# Refining a minibinder against an ArnR1-like winged helix-turn-helix domain

Target, an ArnR1-like winged helix-turn-helix domain-containing protein from Sulfolobaceae: MKFSAVNELHVVWGIALLDKKVRVSLDKIIALLTALNDKGDLPLSESRKIVGDKTSHPVIIRVLERLKVIERYKKGKSHYIKLTELGKKVIAAYHELDKSIFE

Starting binder, 78 residues: QNRALAEILESEDPEAGREAALLVVELRIERVRRRYRRSGRASRREARRKIRKTFRIAREAFKDNPEARRMLREVFGQ

Computed backbone of the complex, before any changes:
């Protein structure tokens, strides 16, 4: 697979817990987690629009679900995702670390 | 000190906690690389300093969790 110059820095290999290399865009993960943190629970269809890539969206959801950072539930005919308590800690730690590094 | 990062390791699922903590570290390293992508010498030095600082903070946050320290070493060479 050939990456564009922009995408080369967006590709992330999965962490060791998944027992395989998983390519995900870190920017898309941050965008999704930020949206969940700012807006609350999202319909799964809205999360797909945030990720903007049909190939990586299911991978990102699966990775975040396996890490127990998000969870899925059904309301009516629609599926939704939400941050777990661990997920709230992840985004909080991300922002706290940003302050420590850049301020 | 990043207290929130250390608190992730205390989650009721310790394996998920360790892996989520490593995700945070990876997200920050990538953010630094993105911030300084168009680099001259000064920018590359600053990026390296920020990355070293990130790992210093992570090592301190993980100091009392040997499995997290081992995973940090295995995944990032740190």
């Amino acid at each position: 697979m050939k990456f564009s110059a922009v995408n080369e820095l967006h590709v992330v290999w999965g962490i060791a817990l998944l027992d395989k290399k998983v390519r995900v865009s870190l920017d898309k993960i941050i965008a999704l987690l930020t949206a969940l943190n700012d807006k609350g629970d999202l319909p799964l269809s809205e999360s797909r629009k945030i990720v903007g890539d049909k190939t990586s969206h299911p991978v990102i959801i699966r990775v975040l679900e396996r890490l127990k950072v998000i969870e899925r539930y059904k309301k009516g005919k629609s599926h939704y995702i939400k941050l777990t308590e661990l997920g709230k800690k992840v985004i909080a730690a991300y922002h706290e670390l940003d302050k420590s590094i850049f301020e | 000190q990043n207290r929130a990062l250390a608190e992730i390791l205390e989650s009721e699922d310790p394996e998920a906690g360790r892996e989520a903590a490593l995700l945070v570290v990876e997200l920050r390293i990538e953010r630094v690389r993105r911030r300084y992508r168009r680099s001259g010498r000064a920018s590359r030095r600053e990026a390296r300093r920020k990355i070293r600082k990130t790992f210093r903070i992570a090592r301190e946050a993980f100091k009392d969790n040997p499995e997290a320290r081992r995973m940090l070493r295995e995944v990032f060479g740190q």

## The site

The binder's helix 2 crosses a largely hydrophobic target surface that includes Leu26, Ile30, Leu67, Leu86, Val90 and Tyr94, with charged Asp27, Lys68 and Asp98 alongside. Binder helices 1 and 3 meet the target's C-terminal helix. All structures and outcomes here are computed, not measured.

Each mutant is built on the incumbent, the best binder so far, and compared with it. Mutated positions always belong to the binder.

## The flanks of helix 2

The first mutant is E7N/R35K/R37K. Glu7 grazes target Lys89, Arg35 packs on target Phe102, and Arg37 on target Leu9. Affinity is predicted to be preserved, so the starting design stays. The binder shifts, with Asn7 resting on Lys89, Lys35 keeping Phe102 and Lys37 finding no steady partner. Neither arginine appears essential.

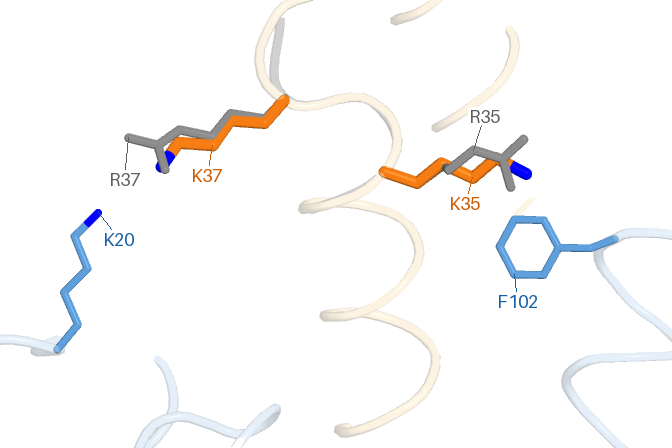
R37K and R35K near target Lys20 and Phe102, with the old binder laid onto the new pose, old side chains gray, new ones orange and target residues blue. In every panel, a dashed line is a polar contact in that particular model; some don't hold up in repeat predictions, and the text doesn't count them.

E26L/T54I changes Glu26, which only brushes target Val12, Trp13, Ile15 and Leu26, and Thr54, which packs on target Ile101. This mutant is predicted to bind more strongly and becomes the incumbent. The binder's new Leu26 packs on target Val11, Trp13 and Leu26, while Ile54 keeps Ile101. Both mutations put hydrocarbon against nonpolar surface, a plausible benefit, though their shares cannot be separated.

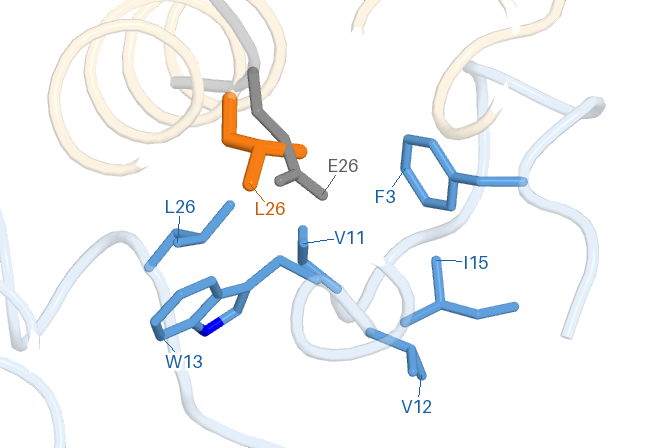
E26L among target Val11, Trp13, Ile15 and Leu26.

In Q1S/E19L/E30D, Gln1 has no steady partner, Glu19 lies on target Leu17 and Leu67, and Glu30 on target Leu26. The change does not alter predicted affinity and is set aside. Leu19 keeps only Leu67, and Asp30 still reaches Leu26, suggesting that a shorter acid suffices there.

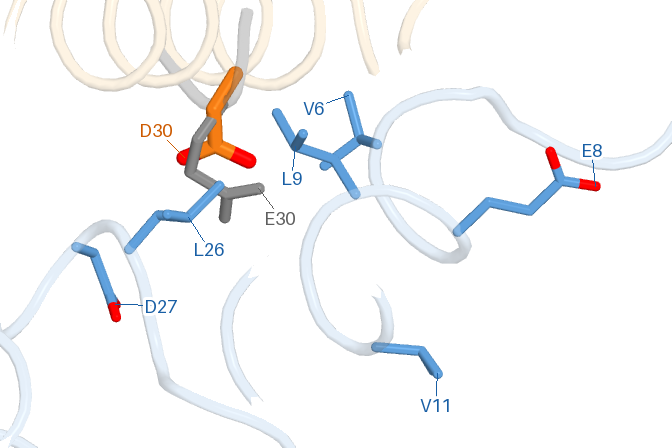
E30D near target Leu9, Leu26 and Asp27.

## Facing target Leu86 and Tyr94

A20Q/V75L enlarges Ala20, which packs on target Leu86, and Val75, which has no steady target contact. The mutant loses on predicted affinity. Gln20 adds target Val90 and a hydrogen bond to the backbone of target Leu67, and Leu75 skims target Leu9, but binder Ala16 leaves target Lys68. Extra length at position 20 may push that edge apart.

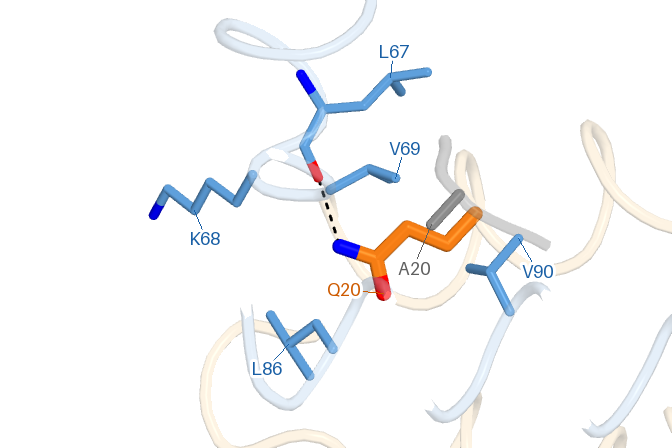
A20Q beside target Leu67, Lys68, Leu86 and Val90.

E7D/L27Y/R35M alters Leu27, nestled among target Leu26, Ile29, Ile30 and Tyr94, along with Glu7 on target Lys89 and Arg35 on target Phe102. Predicted affinity declines. Asp7 forms a backbone hydrogen bond with Lys89 and Met35 keeps Phe102, but Tyr27 misses Ile29. A rigid ring may fit this hollow less well than leucine.

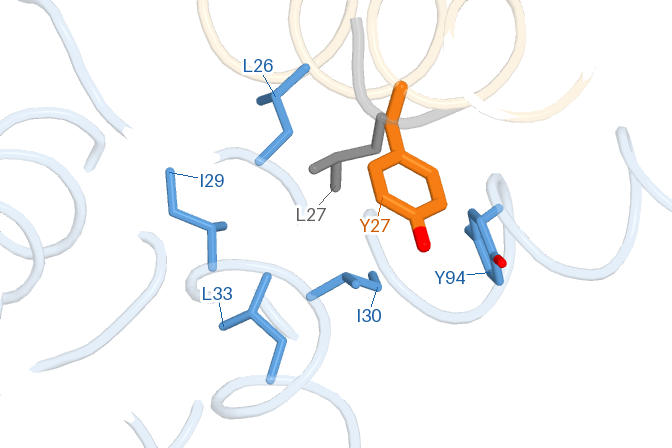
L27Y facing target Leu26, Ile29, Ile30 and Tyr94.

E7Q/L27V/K53Y revisits Glu7 and Leu27 and replaces Lys53, which hydrogen-bonds to the backbone of target Ser100. The combination is predicted to disfavor binding. Gln7 loosens from Lys89, Tyr53 trades the hydrogen bond for packing, and Val27 also misses Ile29. Larger and smaller replacements thus lose the same contact, hinting that leucine's shape matters.

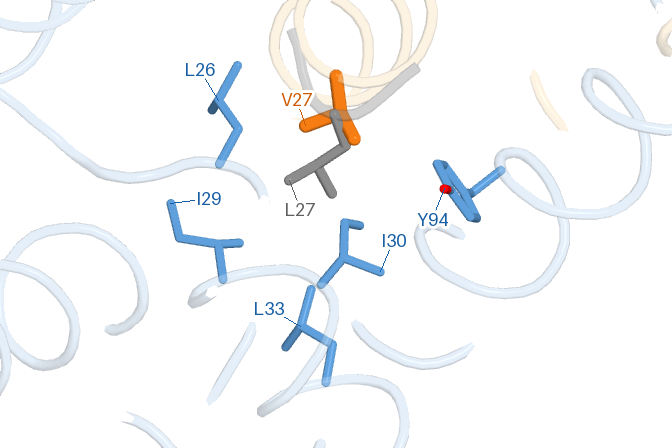
L27V facing target Leu26, Ile29, Ile30 and Tyr94.

## Along helix 2

L26V/R33W changes binder Leu26, on target Val11, Trp13 and Leu26, and Arg33, on target Val6 and Glu8. Affinity is expected to be maintained, and the incumbent stays. Val26 gives up Val11, Trp33 keeps only Val6, and binder Ile29 picks up target Leu9. A smaller hydrophobe seems adequate at position 26.

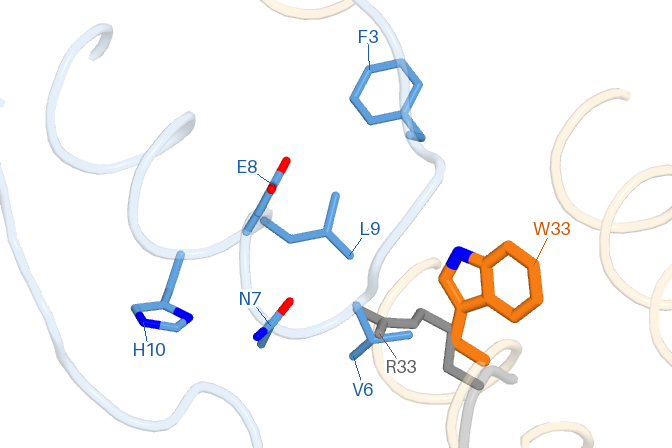
R33W near target Val6, Asn7, Glu8 and Leu9.

G17L/E30Q replaces Gly17, in glancing contact with target Leu86, and Glu30, on target Leu26. This mutant is predicted to bind far less strongly. Leu17 packs on Leu86 and Gln30 hydrogen-bonds to target Asp27, yet binder Ala16 loses target Lys68. Glycine may permit a close approach that a side chain obstructs.

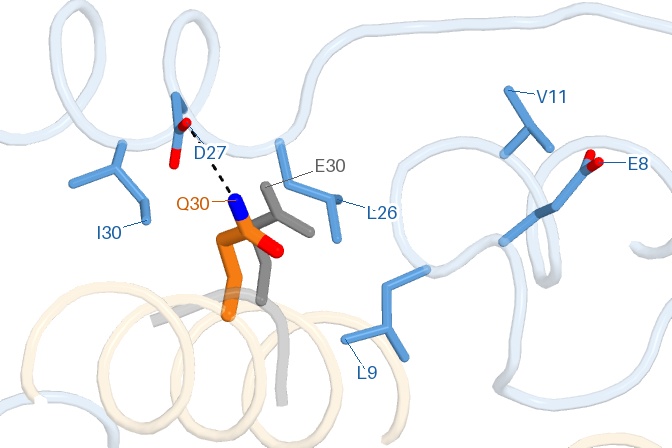
E30Q beside target Leu26, Asp27 and Ile30.

In E19V/V24I, Glu19 starts on target Leu17 and Leu67, and Val24 on target Val90 and Ala93. The change sharply decreases predicted affinity. Ile24 keeps both partners and Val19 loses Leu17, but so did Leu19 in a mutant that tied. The contacts do not explain so large a drop.

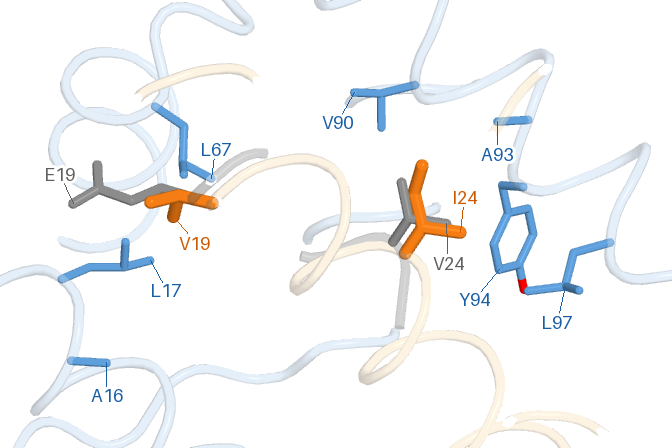
V24I and E19V near target Leu17, Leu67, Val90 and Ala93.

E30P/R33Q swaps Glu30, on target Leu26, and Arg33, on target Val6 and Glu8. The mutant loses heavily on predicted affinity. The binder adopts a different pose, with Pro30 just grazing target Asp27 and Gln33 lacking a steady partner. Proline cannot donate a backbone hydrogen bond and probably disturbs helix 2.

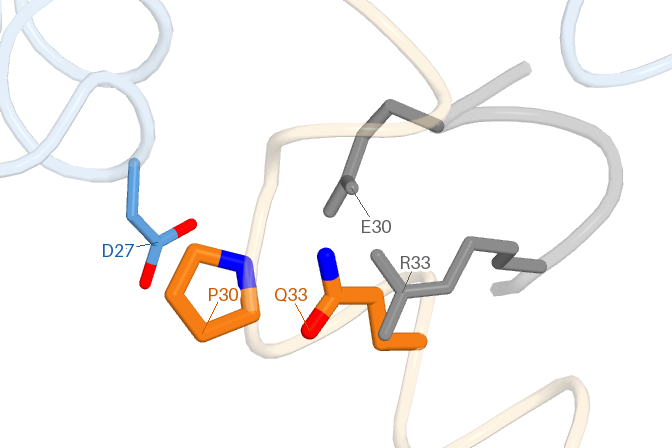
R33Q and E30P near target Asp27, with the old binder laid onto the new pose.

## Around target Ile101, Leu67 and Glu96

Q1I/I54L/F76Y changes Ile54, on target Ile101, plus Gln1 and Phe76, neither steadily touching the target. Computed affinity falls. Leu54 adds target Leu97, Tyr76 brushes target Ala5, and Ile1 stays free. These contacts offer no clear cause, a reminder that touching more need not help.

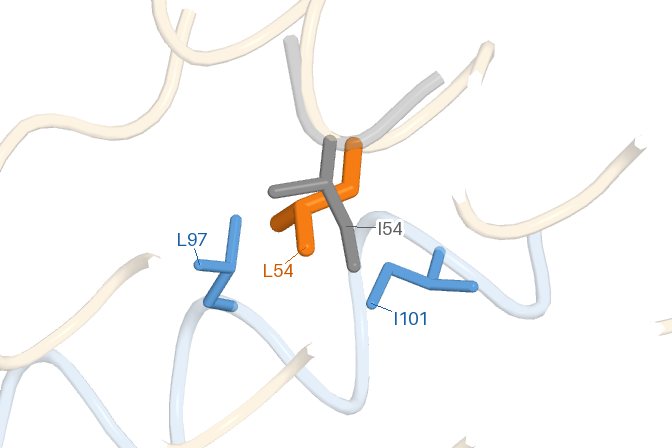
I54L beside target Leu97 and Ile101.

S11A/L22V/L23A trims Ser11, which grazes target Leu86, Leu22, which has no steady partner, and Leu23, which grazes target Leu64 and Leu67. The trimming is predicted to disfavor binding. Ala23 packs on Leu67, but the pose shifts, parting binder Leu27 from target Ile29 and binder Arg34 from target Asp27. The leucines may help seat helix 2.

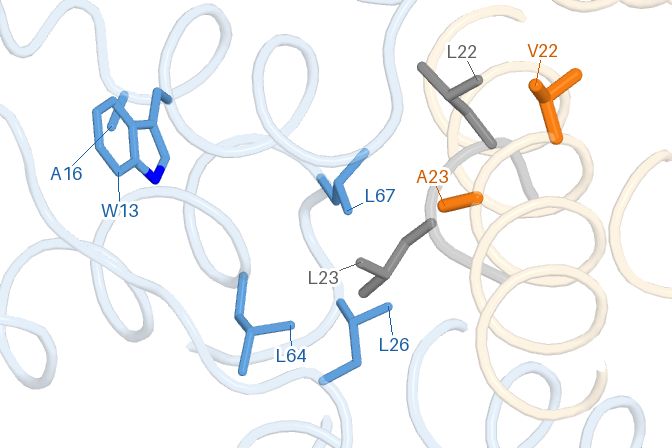
L23A and L22V near target Trp13, Leu64 and Leu67.

N2K/G17Y replaces Asn2, on target Glu96, and Gly17, at the edge of target Leu86. It is predicted to reduce affinity greatly. Lys2 hardly reaches Glu96. Tyr17 packs on Leu86, while target Lys68 loses both binder Ala16 and its salt bridge to binder Asp13. This echoes the G17L mutant and strengthens the case for crowding.

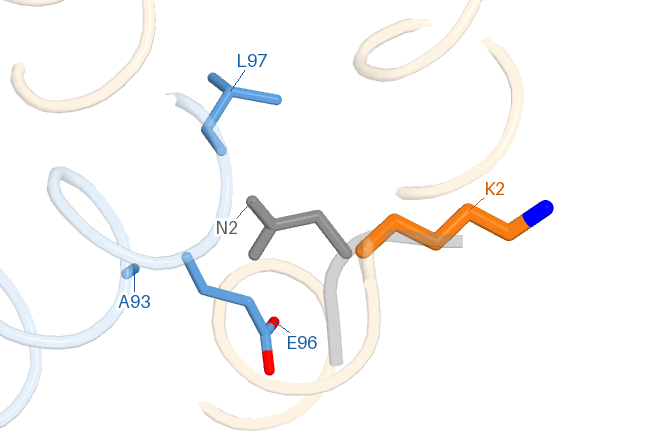
N2K near target Ala93, Glu96 and Leu97.

## From target Asp98 to Leu86

A20S/R28M/E30D changes Ala20, on target Leu86, Glu30, on target Leu26, and Arg28. That arginine packs on target Tyr94, Leu97, Asp98 and Ile101, with a hydrogen bond to Tyr94 and a salt bridge to Asp98. The mutant is predicted to bind more strongly and becomes the incumbent. Ser20 and Asp30 keep their predecessors' partners. Met28 drops the polar bonds and exchanges Ile101 for target Phe102, while binder Ala4 and Leu5 gain target Ala92 and Ala93. Methionine may suit this oily patch by avoiding a partly buried charge, though no mutant isolates it.

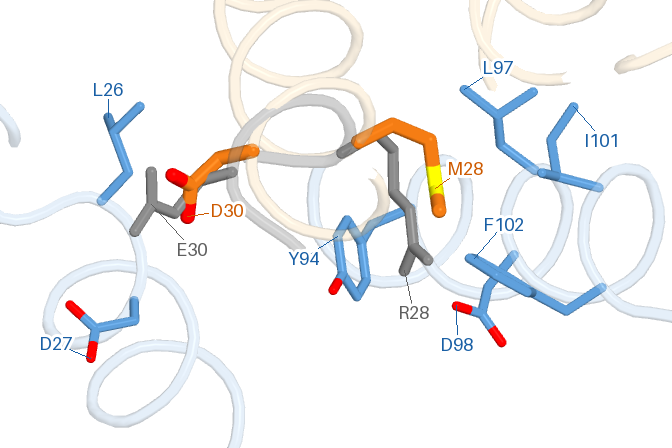
R28M and E30D with target Leu26, Tyr94, Leu97, Asp98 and Phe102.

E7N/R31K/I54R alters Glu7, grazing target Lys89, Arg31, salt-bridged to target Asp98 and resting on target Phe102, and Ile54, on target Ile101. Predicted affinity decreases. Asn7 packs on Lys89, Lys31 keeps the bridge but loses Phe102, and Arg54 adds a hydrogen bond to the backbone of target Ser100. Helix 1 also loses its recent gains. Charge beside Ile101, or reduced cover on Phe102, could be responsible.

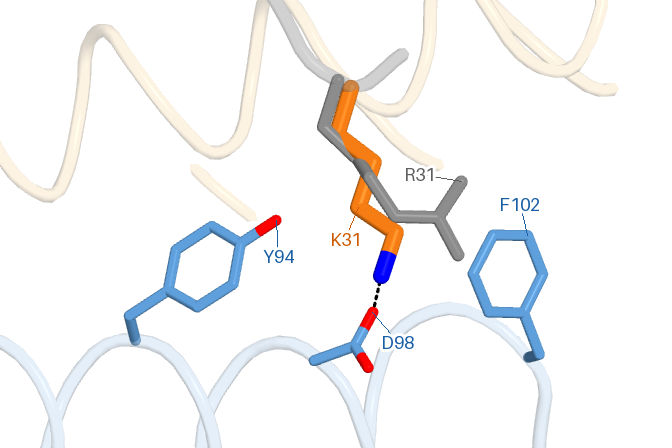
R31K near target Tyr94, Asp98 and Phe102.

A16V/E19S/S20Y changes Ala16, on target Lys68, Glu19, on target Leu17 and Leu67, and Ser20, on target Leu86. The mutant loses badly on predicted affinity. Tyr20 spreads over target Leu67, Val69, Leu86 and Val90 and, like Gln20, hydrogen-bonds to the Leu67 backbone. The pose shifts, Val16 and Ser19 make only faint contacts, and binder Asp13 loses Lys68. Bulk here again appears to pry this edge open.

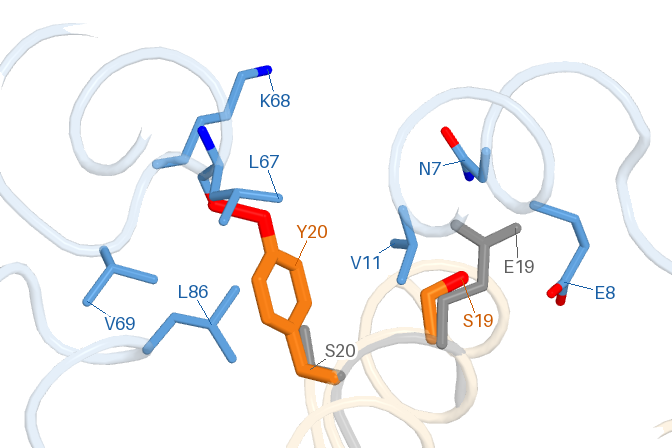
S20Y and E19S near target Asn7, Leu67, Lys68 and Leu86, with the old binder laid onto the new pose.

## The resulting complex

The best design carries A20S/E26L/R28M/E30D/T54I. Its interface is confidently modelled, and it is predicted to bind far better than the starting design.

Final binder: QNRALAEILESEDPEAGRESALLVVLLMIDRVRRRYRRSGRASRREARRKIRKIFRIAREAFKDNPEARRMLREVFGQ

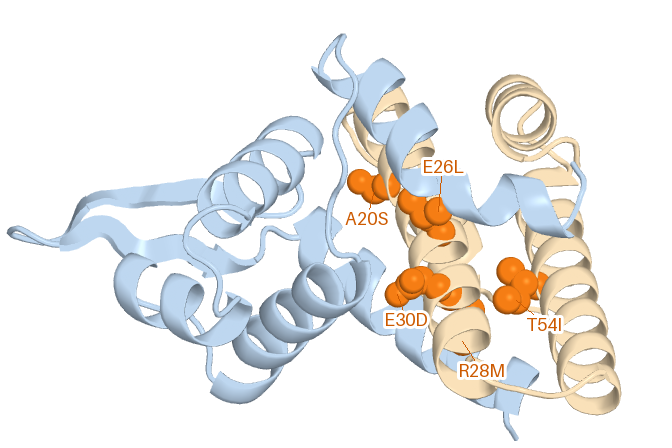
The final complex, with the target pale blue, the binder pale orange and side chains that differ from the start as orange spheres.

## What the target wants

Because mutations came in groups, individual preferences are inferences. The predictions favor a nonpolar middle to helix 2: Val24 against target Val90 and Ala93, leucine or valine at 26 against target Trp13, Leu27 reaching target Ile29, and Met28 against target Tyr94 and Leu97. On helix 3, they favor Ile54 against target Ile101.

Around this core, they favor keeping the salt bridges from binder Asp13 to target Lys68 and from binder Arg31 to target Asp98, with an acid at position 30. Near target Lys68 and Leu86, they favor small binder residues: Ala16, Gly17, and alanine or serine at 20. They argue against bulk in that corner, even when it adds a hydrogen bond, and against trimming both Leu22 and Leu23 or putting proline within helix 2.